# Varying a nanobody against a DUF1844 domain-containing protein

The target is a DUF1844 domain-containing protein from Desulfovibrionales: MTDEGKSGCGCGGARGDATPQMPQVTFSTFILSLASSALVQLGEVPDPDTGRISENLLMGKHTIDVLTMLQDKTRACIDDDERRLLDGILYELRMKYVVKAK

The starting binder is a nanobody of 121 residues: EVQLVESGGGVVQPGGSLRLSCAASGFTISFAWVYWYRQAAGIERELIASISPAGTTYYVDSVKGRFTISRDNSENTMYLQMNSLRAEDTGLYYCAALGYSEEEGRLRLYWGQGTLVTVSS

The site combines helices and loops. The target's helices offer nonpolar side chains, including Leu32, Leu39, Leu85 and Ile89, among polar ones such as Thr29, Ser36, Arg84 and Glu92. A target loop from Val45 to Gly51 adds two prolines and the acidic Asp49.

All structures and binding effects here come from computation rather than measurement. Numbering is sequential along each chain and follows no antibody scheme. Each round modifies the best design so far, initially the starting nanobody, which has no reliable pose on the target.

## Round 1: Y58S

Serine replaces Tyr58 in the binder's CDR2, whose contacts are unknown at this stage. The variant is predicted to underperform the starting design. It also lacks a reliable pose, so contacts cannot explain the difference. Tyr58 stays.

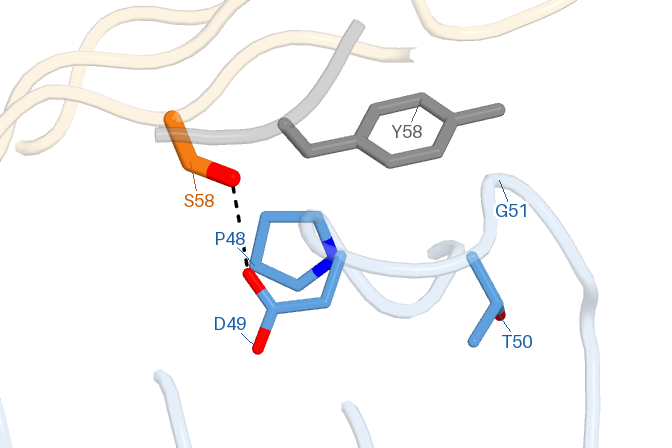
Y58S beside target Pro48, Asp49, Thr50 and Gly51, with the old side chain gray, the new one orange and target residues blue. Dashes in these pictures mark polar contacts in a single prediction; only those that persist from model to model count as bonds in the text.

## Round 2: F31Y/Y35V

In CDR1, Phe31 gains a hydroxyl and Tyr35 shrinks to valine; neither has defined contacts yet. Predicted affinity decreases relative to the starting design. The binder's placement remains uncertain, leaving no structural explanation, and both substitutions are dropped.

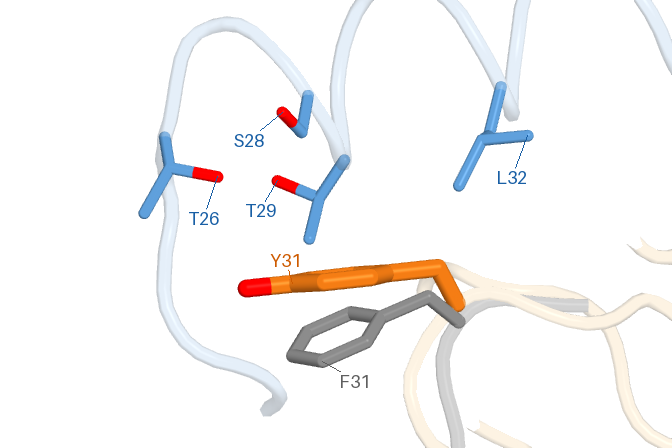
F31Y near target Thr26, Ser28, Thr29 and Leu32, with the old binder overlaid on the new pose.

## Round 3: F31S/T56S

Phe31 in CDR1 and Thr56 in CDR2, both without known partners, become serines. This variant is expected to bind more tightly than the starting design.

A well-defined pose emerges, with binder Ser31 against target Thr29 and binder Ser56 hydrogen bonding to target Asp49. A small hydroxyl suits a carboxylate and may help anchor CDR2, although the two effects cannot be separated. Both substitutions carry forward.

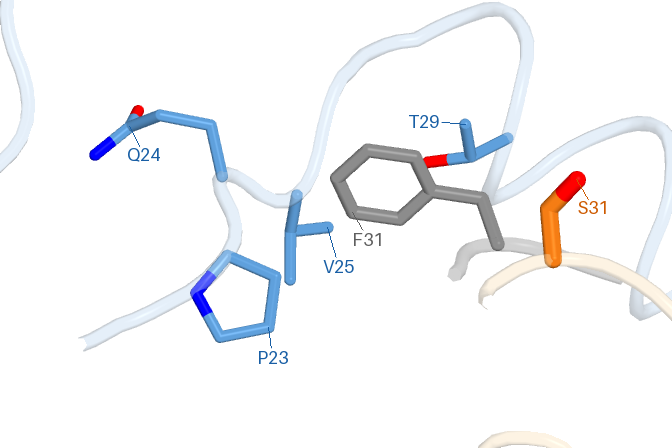
F31S beside target Pro23, Gln24, Val25 and Thr29.

## Round 4: L107T

Threonine replaces CDR3 Leu107, which rests against target Leu32, Ala35 and Leu39 and makes a backbone hydrogen bond to target Glu92. The variant is modelled to bind far more weakly than the best design so far, and its pose becomes uncertain. A shorter, polar side chain probably cannot cover this nonpolar helical surface. Leu107 stays.

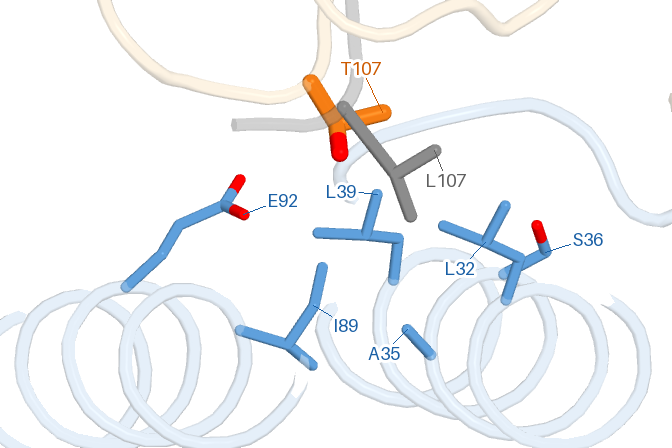
L107T overlaid on the earlier pose, among target Leu32, Ala35, Leu39, Ile89 and Glu92.

## Round 5: S56F

Binder Ser56, the hydrogen bond partner of target Asp49, becomes phenylalanine. This binder is predicted to underperform the best design so far.

The ring finds no lasting contact and the pose shifts: binder Tyr58 meets target Pro48, while binder Tyr35 loses its packing against target Pro46. Removing the hydroxyl likely frees a polar anchor, and Ser56 is retained.

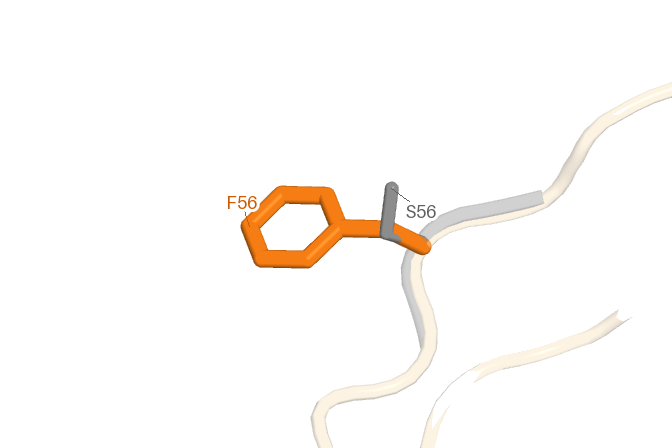
S56F with the old binder overlaid on the new pose and no target residue near enough to draw.

## Round 6: S31T/Y35V

Binder Ser31, touching target Thr29, becomes threonine. Valine replaces binder Tyr35, which lies against target Pro46 and hydrogen bonds to its backbone. Predicted affinity falls sharply relative to the best design so far, and no dependable pose remains. Valine has neither tyrosine's reach nor its hydroxyl, a plausible cause, though Thr31 may contribute. Neither is kept.

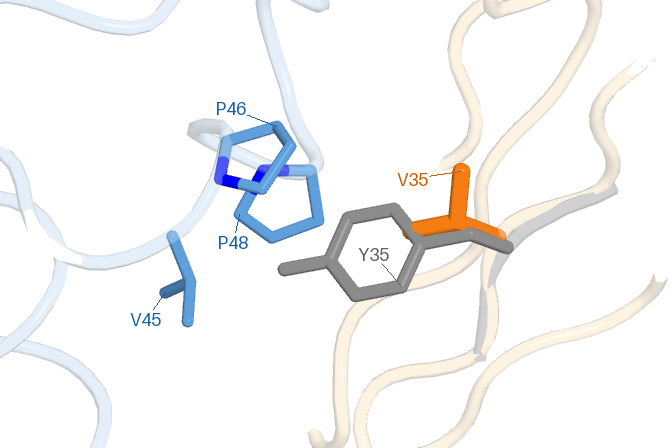
Y35V overlaid on the earlier pose, near target Val45, Pro46 and Pro48.

## Round 7: S31L/Y58R

Leucine replaces binder Ser31 beside target Thr29, and arginine replaces binder Tyr58, which lies along target Asp49, Thr50 and Gly51. The variant is expected to bind less tightly than the best design so far.

Leu31 still touches target Thr29. Arg58 forms a salt bridge with target Asp49 but leaves the next two residues, and binder Tyr35 loses its packing against target Pro46. The charge pair may not repay the reduced coverage of the loop. Both substitutions are dropped.

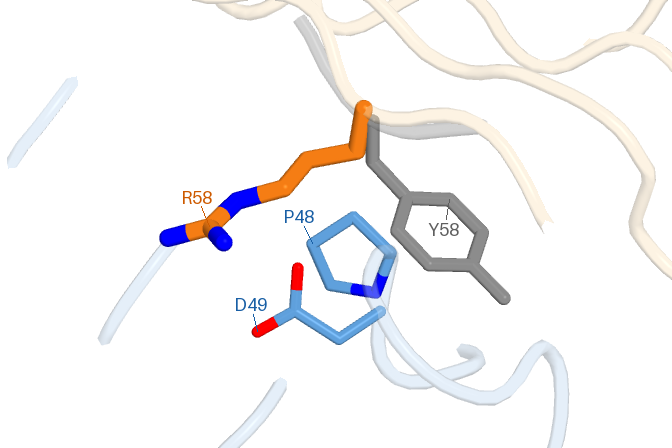
Y58R near target Pro48 and Asp49, with the old binder overlaid on the new pose.

## Round 8: W33P

Proline replaces CDR1 Trp33, which spans target Ser36, Ser37, Val40 and Pro48. This binder is modelled to bind far more strongly than the best design so far.

Pro33 touches only target Pro48, while binder Ser31 now also reaches target Ser33. The compact ring may let CDR1 settle closer, or its restricted backbone may favor a suitable loop shape. A side chain that touches more residues is not necessarily a better fit. W33P carries forward.

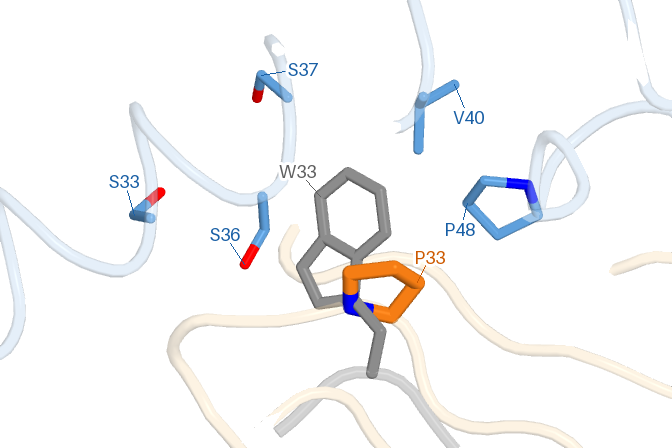
W33P beside target Ser33, Ser36, Ser37, Val40 and Pro48.

## Round 9: S31R/Y35M

Binder Ser31, against target Thr29 and Ser33, becomes arginine, and binder Tyr35, bonded to the backbone of target Pro46, becomes methionine. The variant is predicted to fall far short of the best design so far and cannot be placed reliably. Methionine cannot donate tyrosine's hydrogen bond, and arginine adds length and charge; either could be responsible. Neither is kept.

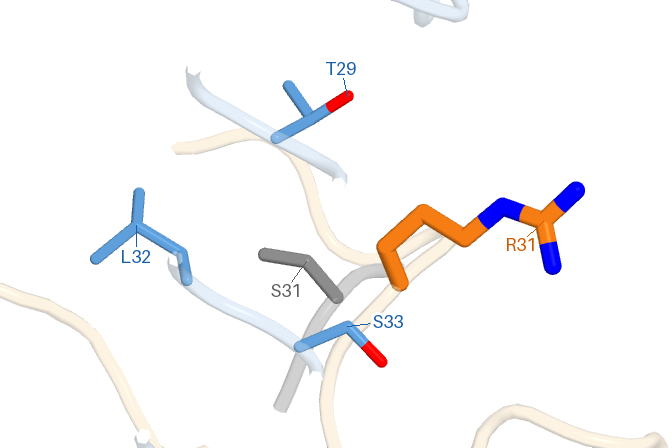
S31R beside target Thr29, Leu32 and Ser33.

## Round 10: S31N/P33W

Asparagine replaces binder Ser31, which touches target Thr29 and Ser33, and binder Pro33, against target Pro48, reverts to tryptophan. Computed affinity drops steeply from that of the best design so far.

Trp33 contacts target Ser36, Val40 and Pro48, while Asn31 keeps only target Thr29. The result mirrors round 8, suggesting that the returning tryptophan accounts for much of the loss. The binder keeps Ser31 and Pro33.

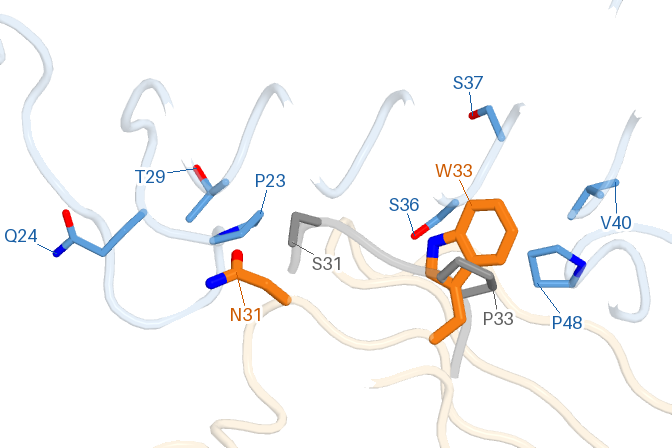
S31N/P33W near target Thr29, Ser36, Val40 and Pro48.

## Round 11: S52L

CDR2 Ser52, which sits against target Pro48, becomes leucine. The variant is expected to bind much less tightly than the best design so far, and it has no settled pose. There is probably too little room for leucine this close to the target loop. Ser52 stays.

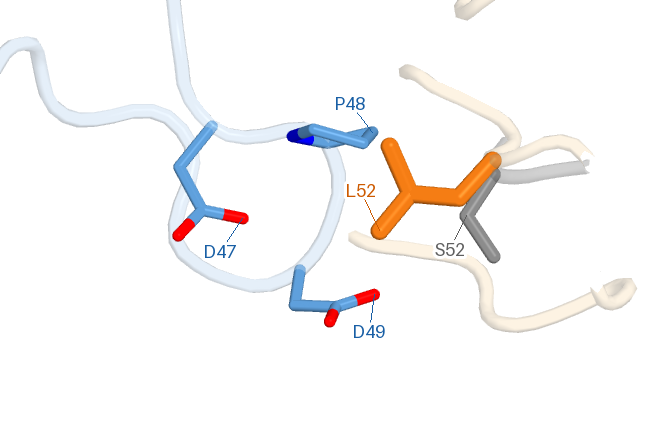
S52L overlaid on the earlier pose, beside target Asp47, Pro48 and Asp49.

## Round 12: Y100V

Valine replaces CDR3 Tyr100, which covers target Leu32, Leu85 and Ile89. This binder is modelled to bind more weakly than the best design so far.

Val100 retains the two leucines but misses target Ile89, and binder Ser31 loses target Ser33. New contacts elsewhere, including a salt bridge from binder Arg106 to target Glu92, apparently do not make up for the ring's reach. Tyr100 stays.

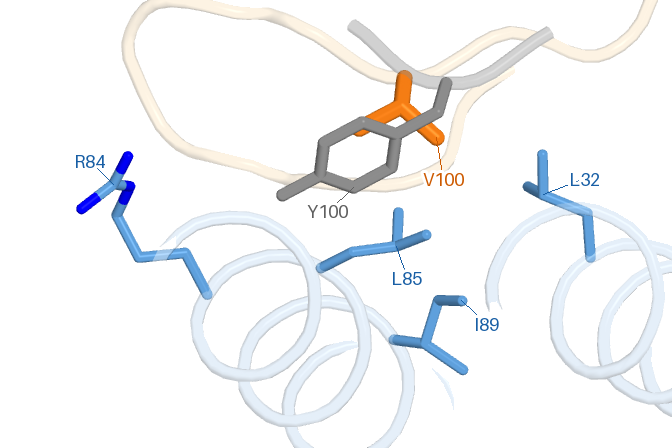
Y100V among target Leu32, Arg84, Leu85 and Ile89.

## Round 13: Y35W/S50L

Binder Tyr35 and Ser50 grow to tryptophan and leucine. They touch target Pro46 and Pro48 respectively, each hydrogen bonding to that proline's backbone. The variant is predicted to underperform the best design so far by a wide margin, with no clear pose. Both substitutions remove a hydroxyl and add bulk, so either may disturb the fit to the loop. Both are dropped.

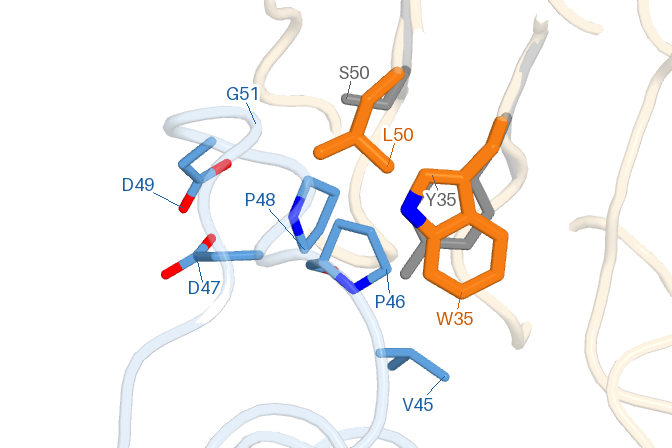
Y35W/S50L overlaid on the earlier pose, along target Val45 to Asp49 and Gly51.

## Round 14: Y35I/Y100V

Isoleucine replaces binder Tyr35 at target Pro46, and valine replaces binder Tyr100 at target Leu32, Leu85 and Ile89. Predicted affinity decreases greatly against the best design so far, and the pose becomes unreliable. Y100V alone costs less, which suggests that losing Tyr35 adds a penalty, at least in this combination. Both tyrosines stay.

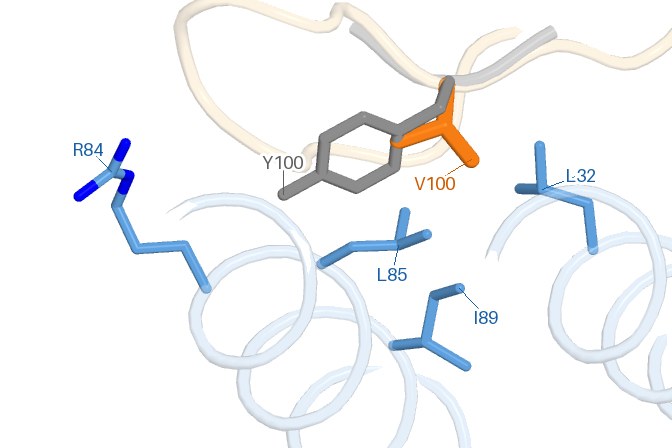
Y100V overlaid on the earlier pose, among target Leu32, Arg84, Leu85 and Ile89.

## Round 15: S50T/Y58R

Binder Ser50, bonded to the backbone of target Pro48, becomes threonine, and binder Tyr58, along target Asp49 to Gly51, becomes arginine. The variant is expected to bind less tightly than the best design so far.

Thr50 preserves serine's contacts. Arg58 touches target Asp49 and Thr50 and hydrogen bonds to the latter's backbone, but misses target Gly51. As in round 7, a flat ring may suit this stretch better, though threonine's extra methyl could also matter. Neither is kept.

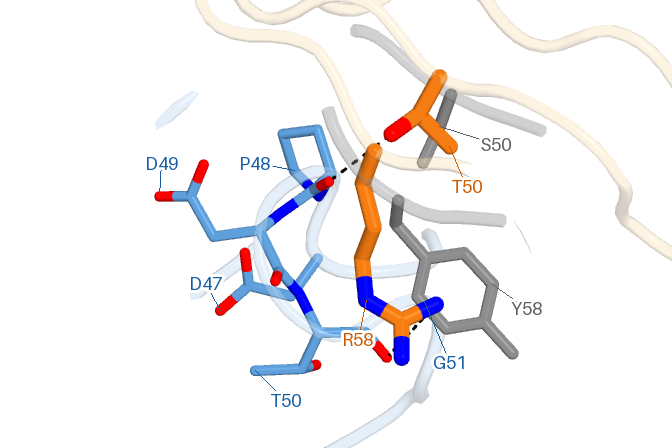
S50T/Y58R along target Asp47 to Gly51.

## Round 16: S31I/A32N

Isoleucine replaces binder Ser31, against target Thr29 and Ser33, and asparagine replaces binder Ala32, which grazes target Ser36. This binder is modelled to bind about as strongly as the best design so far.

Ile31 meets target Thr29 and Leu32, and binder Asn32 hydrogen bonds to target Ser36. That bond may only repay the cost of stripping water from the polar groups. The pair is not carried forward.

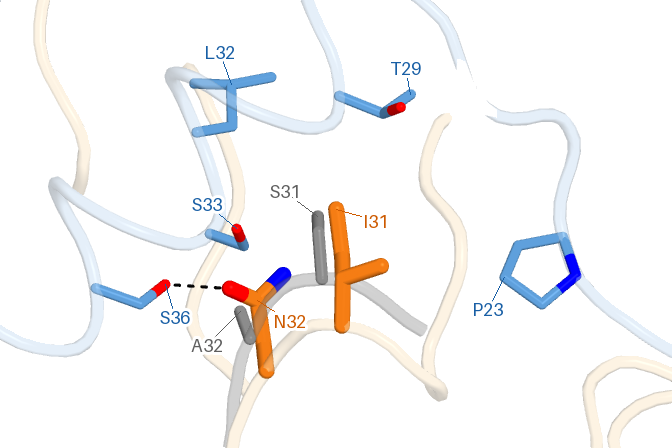
S31I/A32N near target Pro23, Thr29, Leu32, Ser33 and Ser36.

## Round 17: S50L

Leucine alone now replaces binder Ser50, which contacts target Pro48 and hydrogen bonds to its backbone. The variant is predicted to perform far below the best design so far and loses its defined pose. Since threonine preserves the contacts here and leucine does not, the position likely needs a small side chain with a hydroxyl. Ser50 stays.

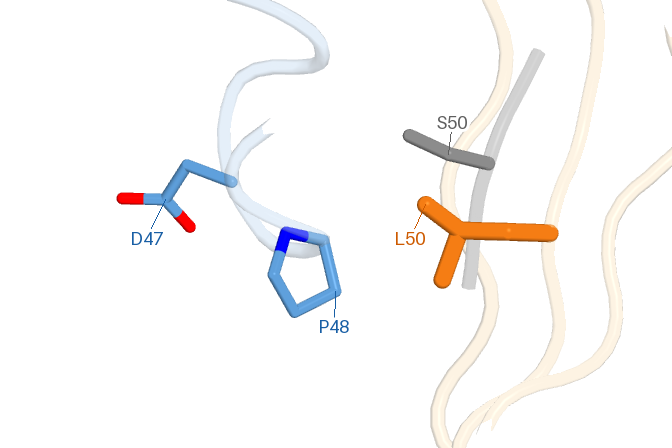
S50L beside target Asp47 and Pro48.

## Round 18: S31F/R108G

Binder Ser31, touching target Thr29 and Ser33, returns to phenylalanine, and CDR3 Arg108, which has no persistent partner, becomes glycine. Predicted affinity increases over the best design so far.

Phe31 lies against target Pro23 and Thr29, and Gly108 just brushes target Leu39. Binder Ser30, Tyr100 and Glu102 gain packing against target Pro23, Gly88 and Arg84 respectively, while binder Arg106 leaves target Glu92. The ring may extend the interface while glycine lets CDR3 adjust, but neither can be credited alone. Both carry forward.

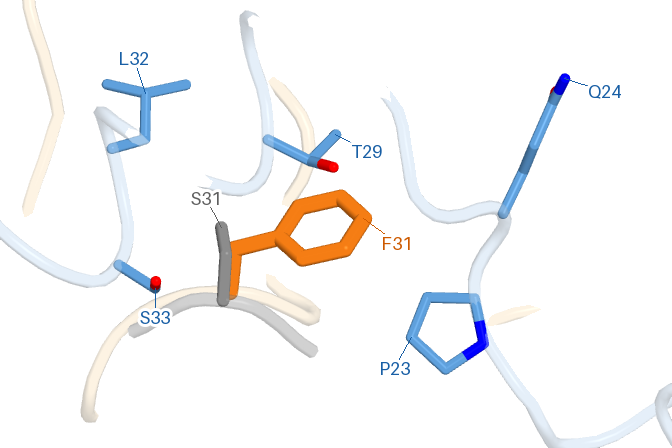
S31F near target Pro23, Gln24, Thr29, Leu32 and Ser33.

## Round 19: Y100I

Isoleucine replaces binder Tyr100, which now rests on target Leu85, Gly88 and Ile89. The variant is expected to bind far less tightly than the best design so far.

Ile100 only skims target Leu85 and Ile89. Binder Glu102 loses its packing and salt bridge with target Arg84, and binder Leu107 loses target Ile89. Like valine, isoleucine seems too short here, and the ring may also position the rest of CDR3. Tyr100 stays.

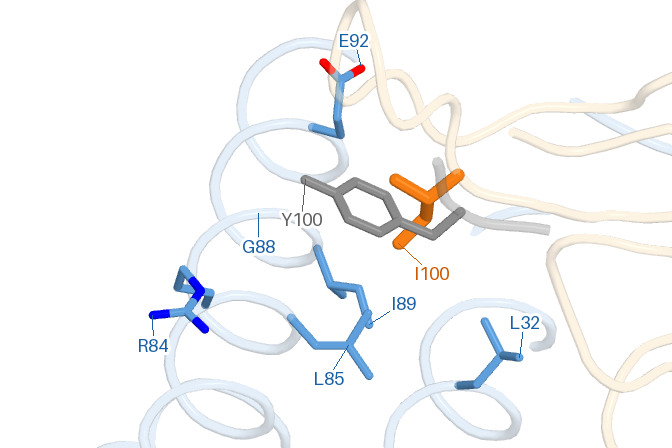
Y100I among target Leu32, Arg84, Leu85, Gly88, Ile89 and Glu92.

## The design with W33P/T56S/R108G

The round 18 variant is the best overall and is predicted to bind far better than the start. With Phe31 restored, its net substitutions are W33P/T56S/R108G.

Its sequence is: EVQLVESGGGVVQPGGSLRLSCAASGFTISFAPVYWYRQAAGIERELIASISPAGSTYYVDSVKGRFTISRDNSENTMYLQMNSLRAEDTGLYYCAALGYSEEEGRLGLYWGQGTLVTVSS

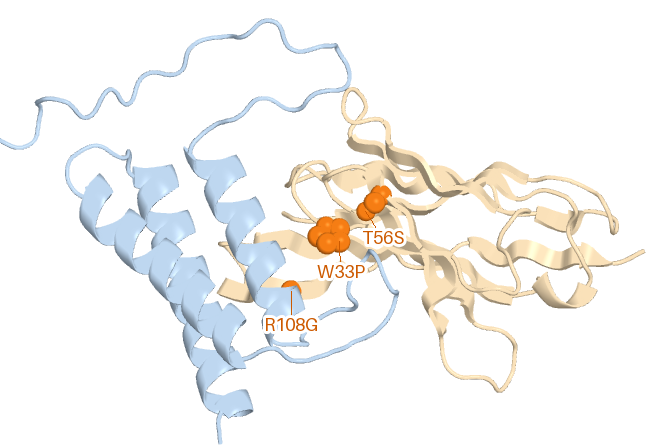
The whole complex, with the target pale blue, the binder pale orange and side chains that differ from the start as orange spheres.

## What this target wants from a binder

At the target loop, the predictions favor a close fit lined with hydroxyls. Compact binder residues Pro33, Ser50 and Ser52 surround target Pro48. Binder Tyr35 and Ser50 hydrogen bond to the loop's backbone, binder Ser56 bonds to target Asp49, and binder Tyr58 covers target Asp49 to Gly51.

On the helices, they favor large nonpolar surfaces from CDR3: an aromatic ring at 100 over target Leu85, Gly88 and Ile89, and leucine at 107 against target Ala35, Leu39, Ile89 and Leu93. Binder Glu102 adds a salt bridge to target Arg84. Binder position 31 appears more tolerant, accepting serine, isoleucine or phenylalanine in the combinations tried.

The predictions disfavor bulk at binder positions 33, 50, 52 and 56, and short branched replacements at 100 and 107. Every variant lacking Tyr35 or Tyr58 also fares worse, although Tyr35 is only ever changed alongside another residue. An added salt bridge or hydrogen bond does not by itself raise predicted affinity, so preserve the existing fit first.